The target was an anti-anti-sigma factor from the Bacteroidota/Chlorobiota group. Its site spanned several strands and the adjoining loops, a surface rich in acidic side chains with some hydrophobic ones among them. The binder was a 115-residue nanobody, numbered sequentially along its chain, not by an antibody scheme.

Target sequence: MEFKTENIELNGQTFTSVILDDESPGLSKLSELKQIILEKLETGQKFIAIDLGSVSNMNSSGLGILISCLKSVKEFQGEFVLLNPCDKLRHIFQITKLDSVFNII

Starting nanobody: QVQLVESGGALVQPGGSLRLSCAASGFTSSNRNFRWYRQAPGKEREWVAGMNTDDGSISYEDSVKGRFTISRDDARNTVYLQMNSLKPEDTAVYYCNVISNGAYWGQGTQVTVSS

A model of the two together, with the target as the first chain:
Amino acid sequence: MEFKTENIELNGQTFTSVILDDESPGLSKLSELKQIILEKLETGQKFIAIDLGSVSNMNSSGLGILISCLKSVKEFQGEFVLLNPCDKLRHIFQITKLDSVFNII
Amino acid sequence: QVQLVESGGALVQPGGSLRLSCAASGFTSSNRNFRWYRQAPGKEREWVAGMNTDDGSISYEDSVKGRFTISRDDARNTVYLQMNSLKPEDTAVYYCNVISNGAYWGQGTQVTVSS
């Protein structure tokens, strides 16, 4: 399965934004997302964004995969940004303290 | 300060066409990432198309590719979504979204495709 991507400009740097087009992504979908990010890192795309604009909910397993993506991007000396979370998802990040872990726009 | 105003939504028959506009104001930089999202009844918003004003790259969601075209008019600081061969499944509120130093959303414009 392939995710749609777009280029976005953040603070003078081009990021590859991977579109997570799923309202409540499960473990299988998020594991595929992780794999796509690893492939992009291996080809030199280390400025990575995930567009959460379609996501309404995410459980603890999903949050764990996002943390794993951040870790992988940092290991490649890149940057990882989450884009467009809805208010419900922003609240989840706040109560889990992940809003201090992720760069969220 | 920063404003995004969508327009052009209407009721149209299947197979018809519409052009949506997103007029952007209050930005001090040309480095803007314009996106269209839509939200159908009972669903969350979904990404439809994106345009990066820096490198000019354009991307589309699979179900609209070949039917929808995103374009821009820099003089009017406006982004367009030309929607052709409209289907009932395209019925939604369409939102303009800009990513720059933050994330900005318009109020949306209603597109209804019905016979």
């Amino acid at each position: 399965m392939e995710f749609k991507t777009e280029n976005i400009e953040l603070n003078g740097q081009t990021f590859t934004s991977v579109i997570l087009d799923d309202e409540s992504p499960g473990l299988s979908k998020l594991s595929e997302l992780k794999q796509i990010i690893l492939e992009k890192l291996e080809t030199g795309q280390k400025f990575i964004a995930i567009d959460l604009g379609s996501v309404s909910n995410m459980n603890s397993s999903g949050l764990g995969i996002l943390i794993s993506c951040l870790k992988s991007v940092k290991e490649f000396q890149g940057e990882f940004v989450l884009l467009n979370p809805c208010d419900k998802l922003r609240h989840i990040f706040q109560i889990t303290k992940l809003d201090s872990v992720f760069n969220i726009i | 300060q920063v404003q995004l105003v969508e327009s052009g939504g209407a009721l149209v028959q299947p197979g018809g066409s519409l052009r949506l506009s997103c007029a952007a104001s209050g930005f001090t930089s040309s480095n803007r990432n314009f996106r269209w999202y839509r939200q159908a009844p009972g669903k969350e918003r979904e990404w439809v198309a994106g345009m990066n004003t820096d490198d000019g790259s354009i991307s589309y969601e699979d179900s609209v590719k070949g039917r929808f075209t995103i374009s821009r008019d820099d003089a009017r600081n406006t982004v367009y979504l030309q929607m052709n061969s409209l289907k009932p499944e395209d019925t939604a509120v369409y939102y303009c979204n800009v990513i720059s130093n933050g994330a900005y959303w318009g109020q949306g414009t209603q597109v209804t495709v019905s016979s």

Every structure and every verdict on binding was computed, not measured.

In the starting model, the nanobody's CDR1 and CDR2 lay along the target strand running from Thr5 to Glu9, while CDR3 met target Asn84 and Ile105. The framework also took part, reaching target Lys4, Ile19 and the stretch from Asp51 to Ser54. Each variant was compared with the reference, meaning the best design up to that point, initially the starting nanobody.

Next to the reference, the variant with asparagine 33 to serine and serine 57 to arginine was predicted to bind worse. In CDR1, Asn33 had rested against target Ile8 and hydrogen-bonded to the backbone of Glu9, while Ser57 in CDR2 had only grazed target Asn7. The variant could not be placed reliably and was dropped. Serine may have been too short to reach the backbone, but the two swaps were not separated.

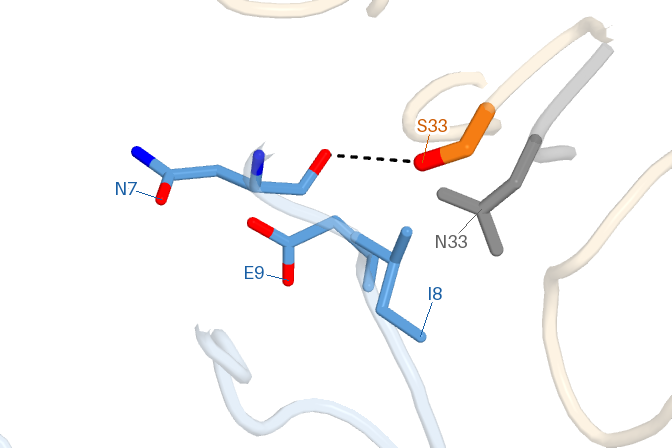
Asparagine 33 to serine, with the old side chain in gray, the new one in orange, and target Asn7, Ile8 and Glu9 in blue. Throughout, dashed lines are the polar contacts of just the one model drawn; the discussion ignores those that don't recur across predictions.

The predicted effect of arginine 35 to asparagine on binding was strongly negative. This CDR1 arginine had formed salt bridges with target Glu6 and Asp51, and no dependable binding mode emerged without it. A short, neutral amide presumably could neither span those carboxylates nor offset their charge. Arg35 stayed.

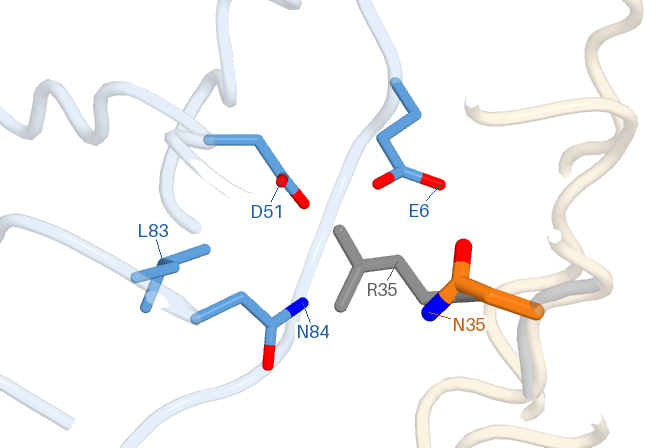
Arginine 35 to asparagine, overlaid on the reference pose near target Glu6, Asp51, Leu83 and Asn84.

Computationally, the binder carrying glycine 50 to arginine and serine 57 to threonine bound far less favorably than the reference. Both CDR2 positions had made only light contact, Gly50 with target Glu6 and Ser57 with target Asn7. Despite the nearby acid, there may have been no room for arginine, though the uncertain structure and paired swaps left the cause open. Neither was kept.

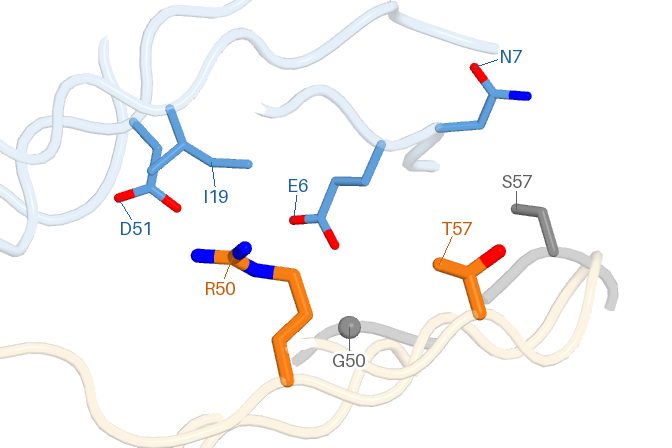
Glycine 50 to arginine and serine 57 to threonine, with target Glu6, Asn7, Ile19 and Asp51.

Under the swap of phenylalanine 34 to tryptophan, predicted affinity went up. Neither ring at this CDR1 position made a lasting contact with the target, so direct contacts did not explain the gain. Elsewhere, framework Glu46 no longer sat close to the like-charged target Asp21. The larger ring may have adjusted the nanobody's own packing beside Asn33 and Arg35. This variant became the reference.

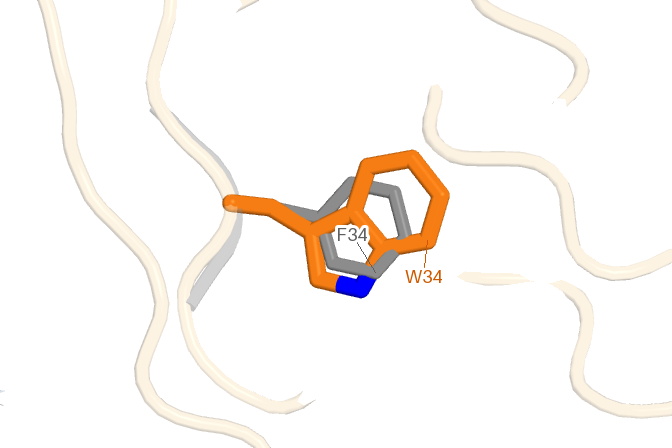
Phenylalanine 34 to tryptophan, with no target residue near enough to be drawn.

All told, the asparagine 97 to alanine variant was predicted to bind much more weakly. Asn97 in CDR3 had hydrogen-bonded to target Asn84, which a methyl side chain cannot do. The complex became poorly defined, suggesting that this polar link helped to seat CDR3, and the swap was discarded.

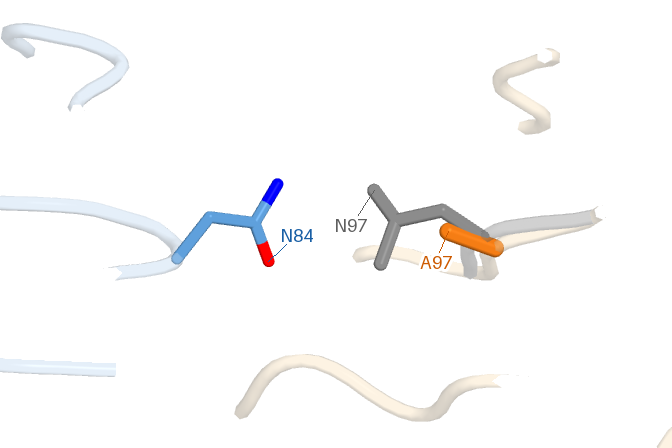
Asparagine 97 to alanine, overlaid on the reference pose beside target Asn84.

In the model, aspartate 54 to glycine together with aspartate 55 to isoleucine rendered the binder stickier toward the target. In CDR2, Asp54 had pressed its negative charge against target Glu9, and Asp55 had hydrogen-bonded to target Asn7. Afterwards Gly54 merely brushed Glu9, and Ile55 had no consistent partner. Relief of charge repulsion plausibly outweighed the lost hydrogen bond, although neither swap could be credited alone. Both joined Trp34 in the reference.

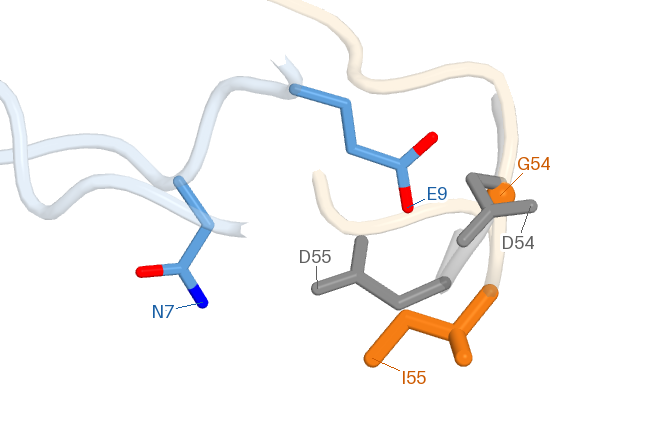
Aspartate 54 to glycine and aspartate 55 to isoleucine, with target Asn7 and Glu9.

Next to this reference, the variant with serine 57 to threonine and asparagine 97 to glutamate was predicted to bind far worse. Ser57 had lightly touched target Asn7, and Asn97 had bonded to target Asn84, but the new contacts could not be resolved. Glutamate's extra length and negative charge were plausible liabilities against an acidic target, though threonine may have contributed. The pair was set aside.

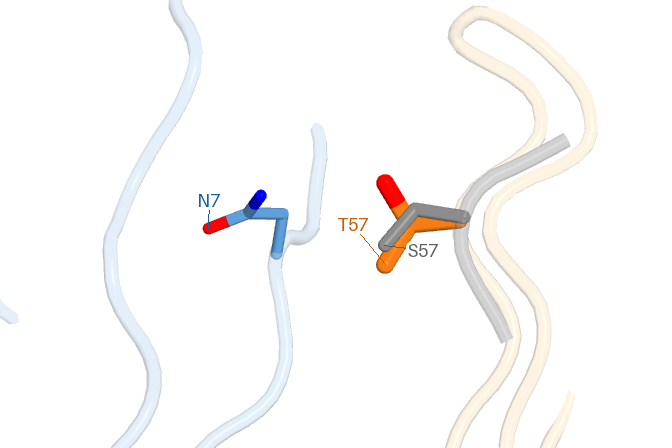
Serine 57 to threonine, overlaid on the reference pose beside target Asn7.

The effect of arginine 35 to tyrosine on computed binding was sharply negative. Tyrosine offered bulk and a hydroxyl, but no charge for the salt bridges to target Glu6 and Asp51, and it yielded no convincing complex. With both a small and a large neutral residue faring badly, positive charge at the end of a long side chain seemed the likely requirement. Arginine was retained.

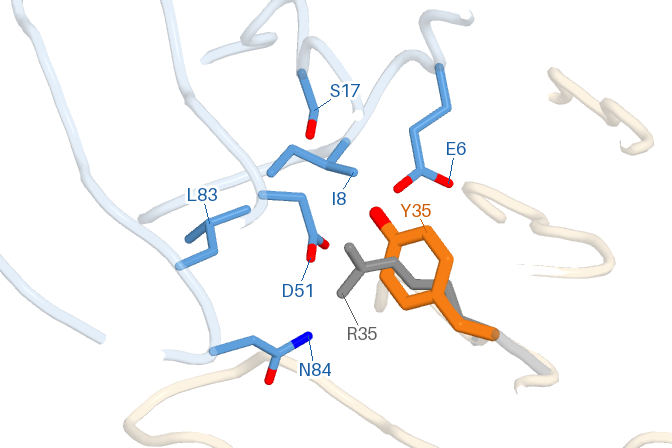
Arginine 35 to tyrosine, overlaid on the reference pose among target Glu6, Ile8, Ser17 and Asp51.

Computationally, the binder carrying glycine 102 to phenylalanine and alanine 103 to histidine compared very unfavorably with the reference. In CDR3, Gly102 had skimmed target Ile105, while Ala103 by then lay against target Asn84. Two rings in place of such small residues may have crowded this edge of the site, but there was no trustworthy arrangement to confirm it. Neither swap went forward.

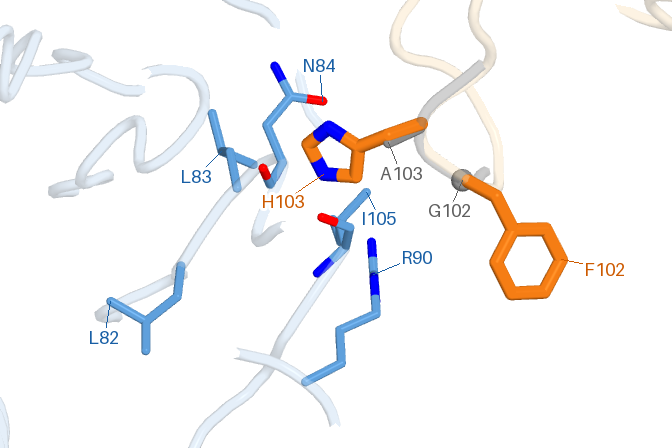
Glycine 102 to phenylalanine and alanine 103 to histidine, overlaid on the reference pose near target Leu83, Asn84, Arg90 and Ile105.

Under the swap of asparagine 97 to glycine, predicted affinity went down steeply. Removing the side chain took away the group that had bonded to target Asn84, and the binder's placement became uncertain. Added flexibility might have hurt, but the missing amide was the simpler inference, since it also fitted the alanine and glutamate variants. Asn97 remained.

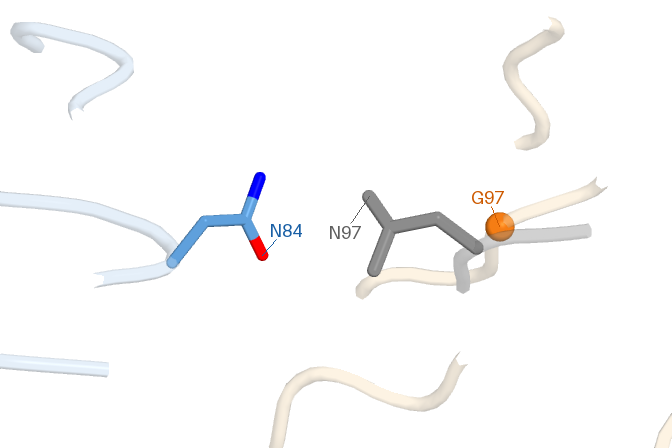
Asparagine 97 to glycine, with target Asn84.

All told, the asparagine 52 to tryptophan variant bound far more weakly in the model. This CDR2 asparagine had originally hydrogen-bonded to the backbone of target Asn7, but in the current reference it only grazed Asn7, Ile8 and Glu9. Tryptophan gave no settled complex and was rejected. Light contact need not mean spare room, and the indole was probably too large so close to the strand.

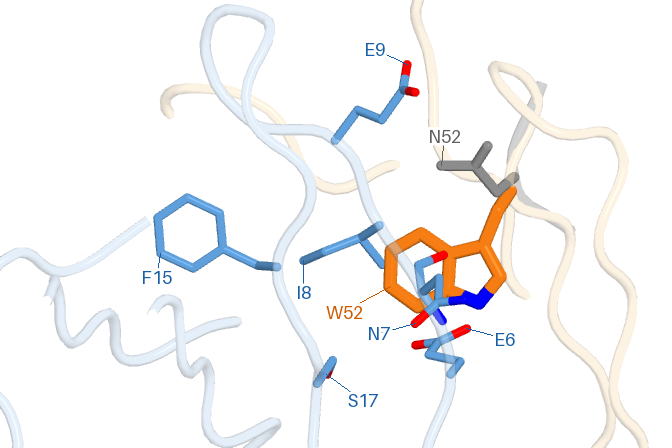
Asparagine 52 to tryptophan, overlaid on the reference pose near target Glu6, Asn7, Ile8 and Glu9.

Next to the reference, the asparagine 33 to valine variant was predicted to bind much worse. Valine might have suited the hydrophobic target Ile8, but its branched, nonpolar side chain could not replace the hydrogen bond to the backbone of target Glu9. No reliable fit was found, suggesting that nonpolar contact alone was insufficient here. The reference stood.

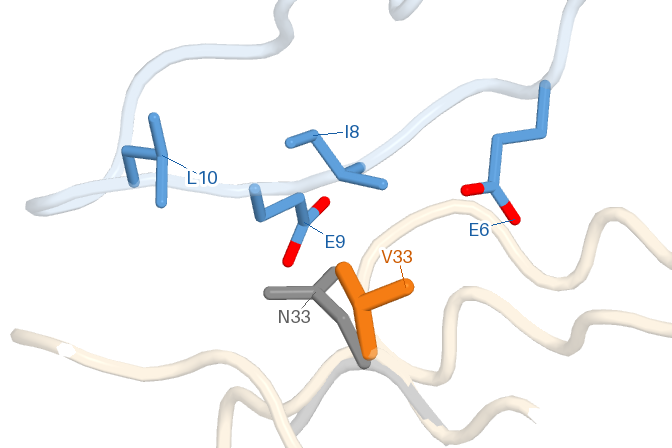
Asparagine 33 to valine, overlaid on the reference pose near target Glu6, Ile8, Glu9 and Leu10.

The modelled effect of alanine 103 to glutamine on binding was heavily negative. Alanine's methyl group had nestled against target Asn84, whereas glutamine left the complex unresolved. This single swap, consistent with the earlier pair containing histidine, suggested a space that accepted only a small side chain. Ala103 was kept.

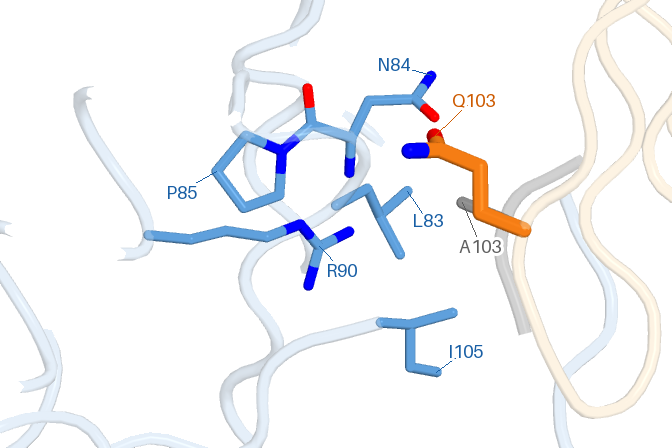
Alanine 103 to glutamine, overlaid on the reference pose near target Leu83, Asn84, Pro85, Arg90 and Ile105.

Computationally, the binder carrying asparagine 33 to histidine and isoleucine 99 to leucine bound much less favorably than the reference. Asn33 had engaged target Ile8 and the Glu9 backbone, while Ile99 in CDR3 had sat loosely by target Leu10, Leu83, Asn84 and Ile105. Histidine can form hydrogen bonds, but perhaps not with the geometry needed here. Without a credible structure or separate tests, neither swap could be singled out, and both were dropped.

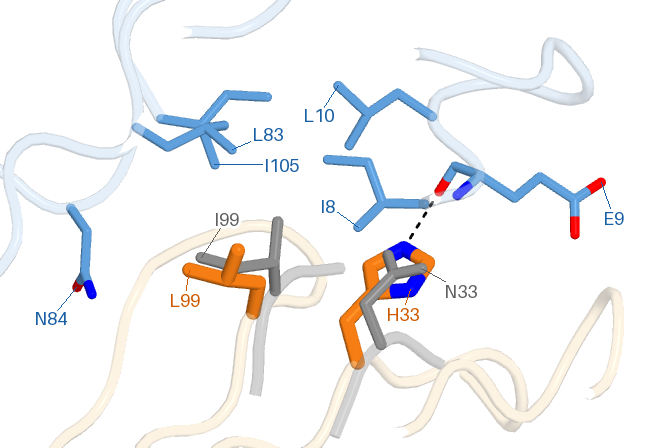
Asparagine 33 to histidine and isoleucine 99 to leucine, with target Ile8, Glu9, Leu10, Leu83, Asn84 and Ile105.

Under the swaps of asparagine 33 to leucine and glycine 50 to tyrosine, expected affinity fell sharply. Leucine roughly matched asparagine's shape but lacked the amide that had bonded to the target's Glu9 backbone, and tyrosine added a ring where glycine had just reached target Glu6. Either could have accounted for the ill-defined complex, and the reference was unchanged.

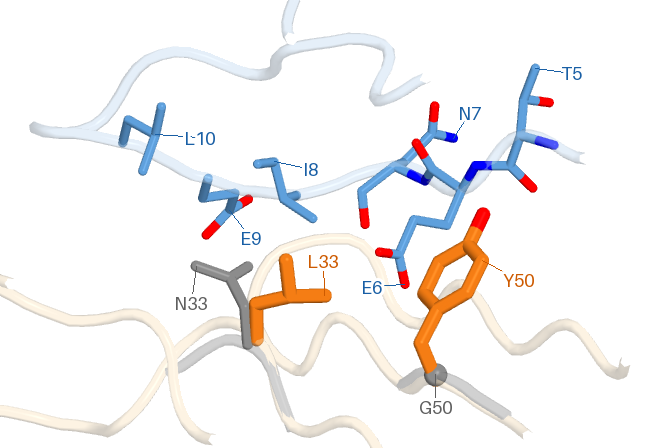
Asparagine 33 to leucine and glycine 50 to tyrosine, overlaid on the reference pose along target Thr5 to Leu10.

All told, the asparagine 52 to serine variant was predicted to bind more strongly. Serine made the same glancing contacts with target Asn7, Ile8 and Glu9, but the binder's Ile55 now settled against Ile8. A smaller residue may have let CDR2 approach the strand more closely, which would also fit the poor result with tryptophan. Ser52 was carried into the reference.

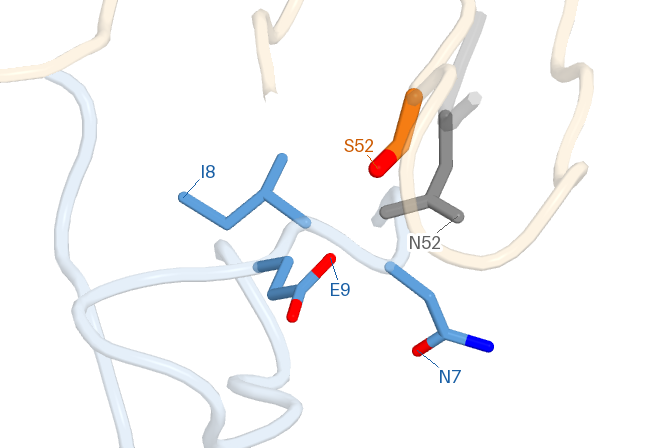
Asparagine 52 to serine, with target Asn7, Ile8 and Glu9.

In the model, asparagine 31 to serine together with asparagine 33 to valine rendered the binder far less sticky toward the target. Asn31 in CDR1 had only brushed target Glu9, whereas Asn33 had bonded to that residue's backbone. The variant found no clear position and was discarded. Val33 was the likelier cause, having produced a similar loss by itself.

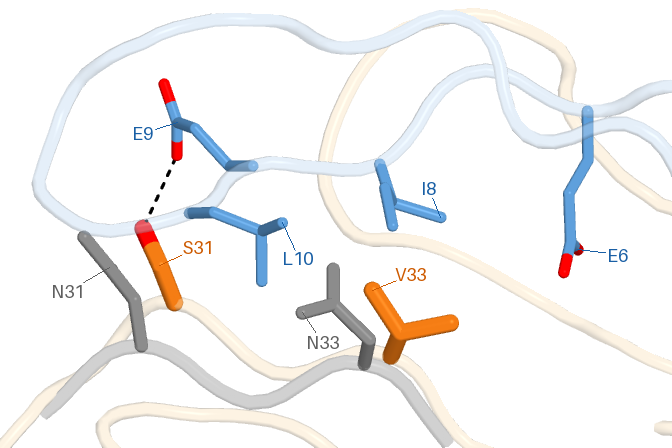
Asparagine 31 to serine and asparagine 33 to valine, with target Glu6, Ile8, Glu9 and Leu10.

Next to the reference, the variant with asparagine 31 to serine alone was predicted to bind about equally well. Serine turned a faint contact with target Glu9 into a hydrogen bond, but framework Glu44 and Glu46 came close to the like-charged target Asp21, possibly cancelling the benefit. The swap was not adopted, though its neutrality pointed further to Val33 as the problem in the preceding pair.

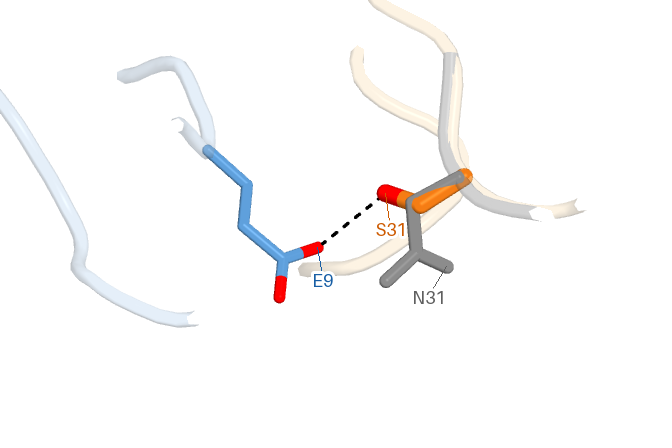
Asparagine 31 to serine, with target Glu9.

The best design overall combined phenylalanine 34 to tryptophan, asparagine 52 to serine, aspartate 54 to glycine and aspartate 55 to isoleucine. It was predicted to bind far better than the starting nanobody, and its interface was modelled with confidence.

Final nanobody: QVQLVESGGALVQPGGSLRLSCAASGFTSSNRNWRWYRQAPGKEREWVAGMSTGIGSISYEDSVKGRFTISRDDARNTVYLQMNSLKPEDTAVYYCNVISNGAYWGQGTQVTVSS

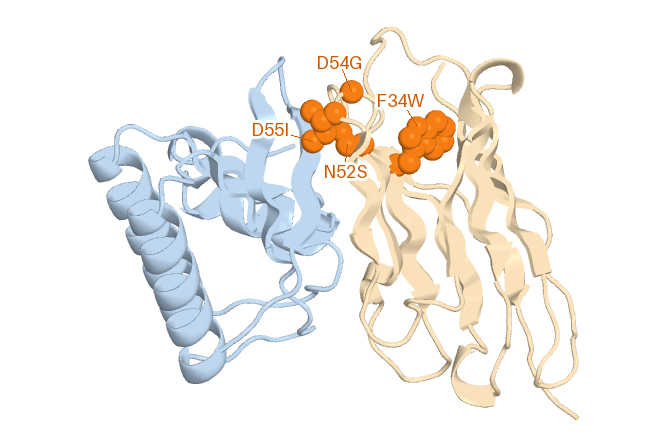
The whole final complex, with the target in pale blue, the binder in pale orange and the side chains that differ from the start as orange spheres.

Taken together, the predictions favored a binder that preserved its polar anchors: arginine at 35 to pair with target Glu6 and Asp51, asparagine at 33 to meet target Ile8 and the Glu9 backbone, and asparagine at 97 to bond to target Asn84. A small alanine at 103 fitted against that same target residue. The framework supported these in the final model, with Tyr37 at target Asp51 and Gly53, Trp47 over target Lys4, Glu6 and Ile19, Asp62 paired with target Lys4, Arg45 making a backbone hydrogen bond with target Ser54, and Trp105 against target Asn84. Those framework positions were never varied, so their preferences remained unknown.

Around the anchors, the predictions favored tryptophan at 34 and a less acidic CDR2, with small residues at 52 and 54 and an isoleucine at 55 lying along target Asn7 to Glu9. They also supported leaving Gly50 and Ser57 alone, the latter ending up bonded to the target's Asn7 backbone, although both were changed only in paired swaps. They disfavored replacing any anchor, adding bulk at 52 or 103 and, more tentatively, placing negative charge in CDR2 beside target Glu9.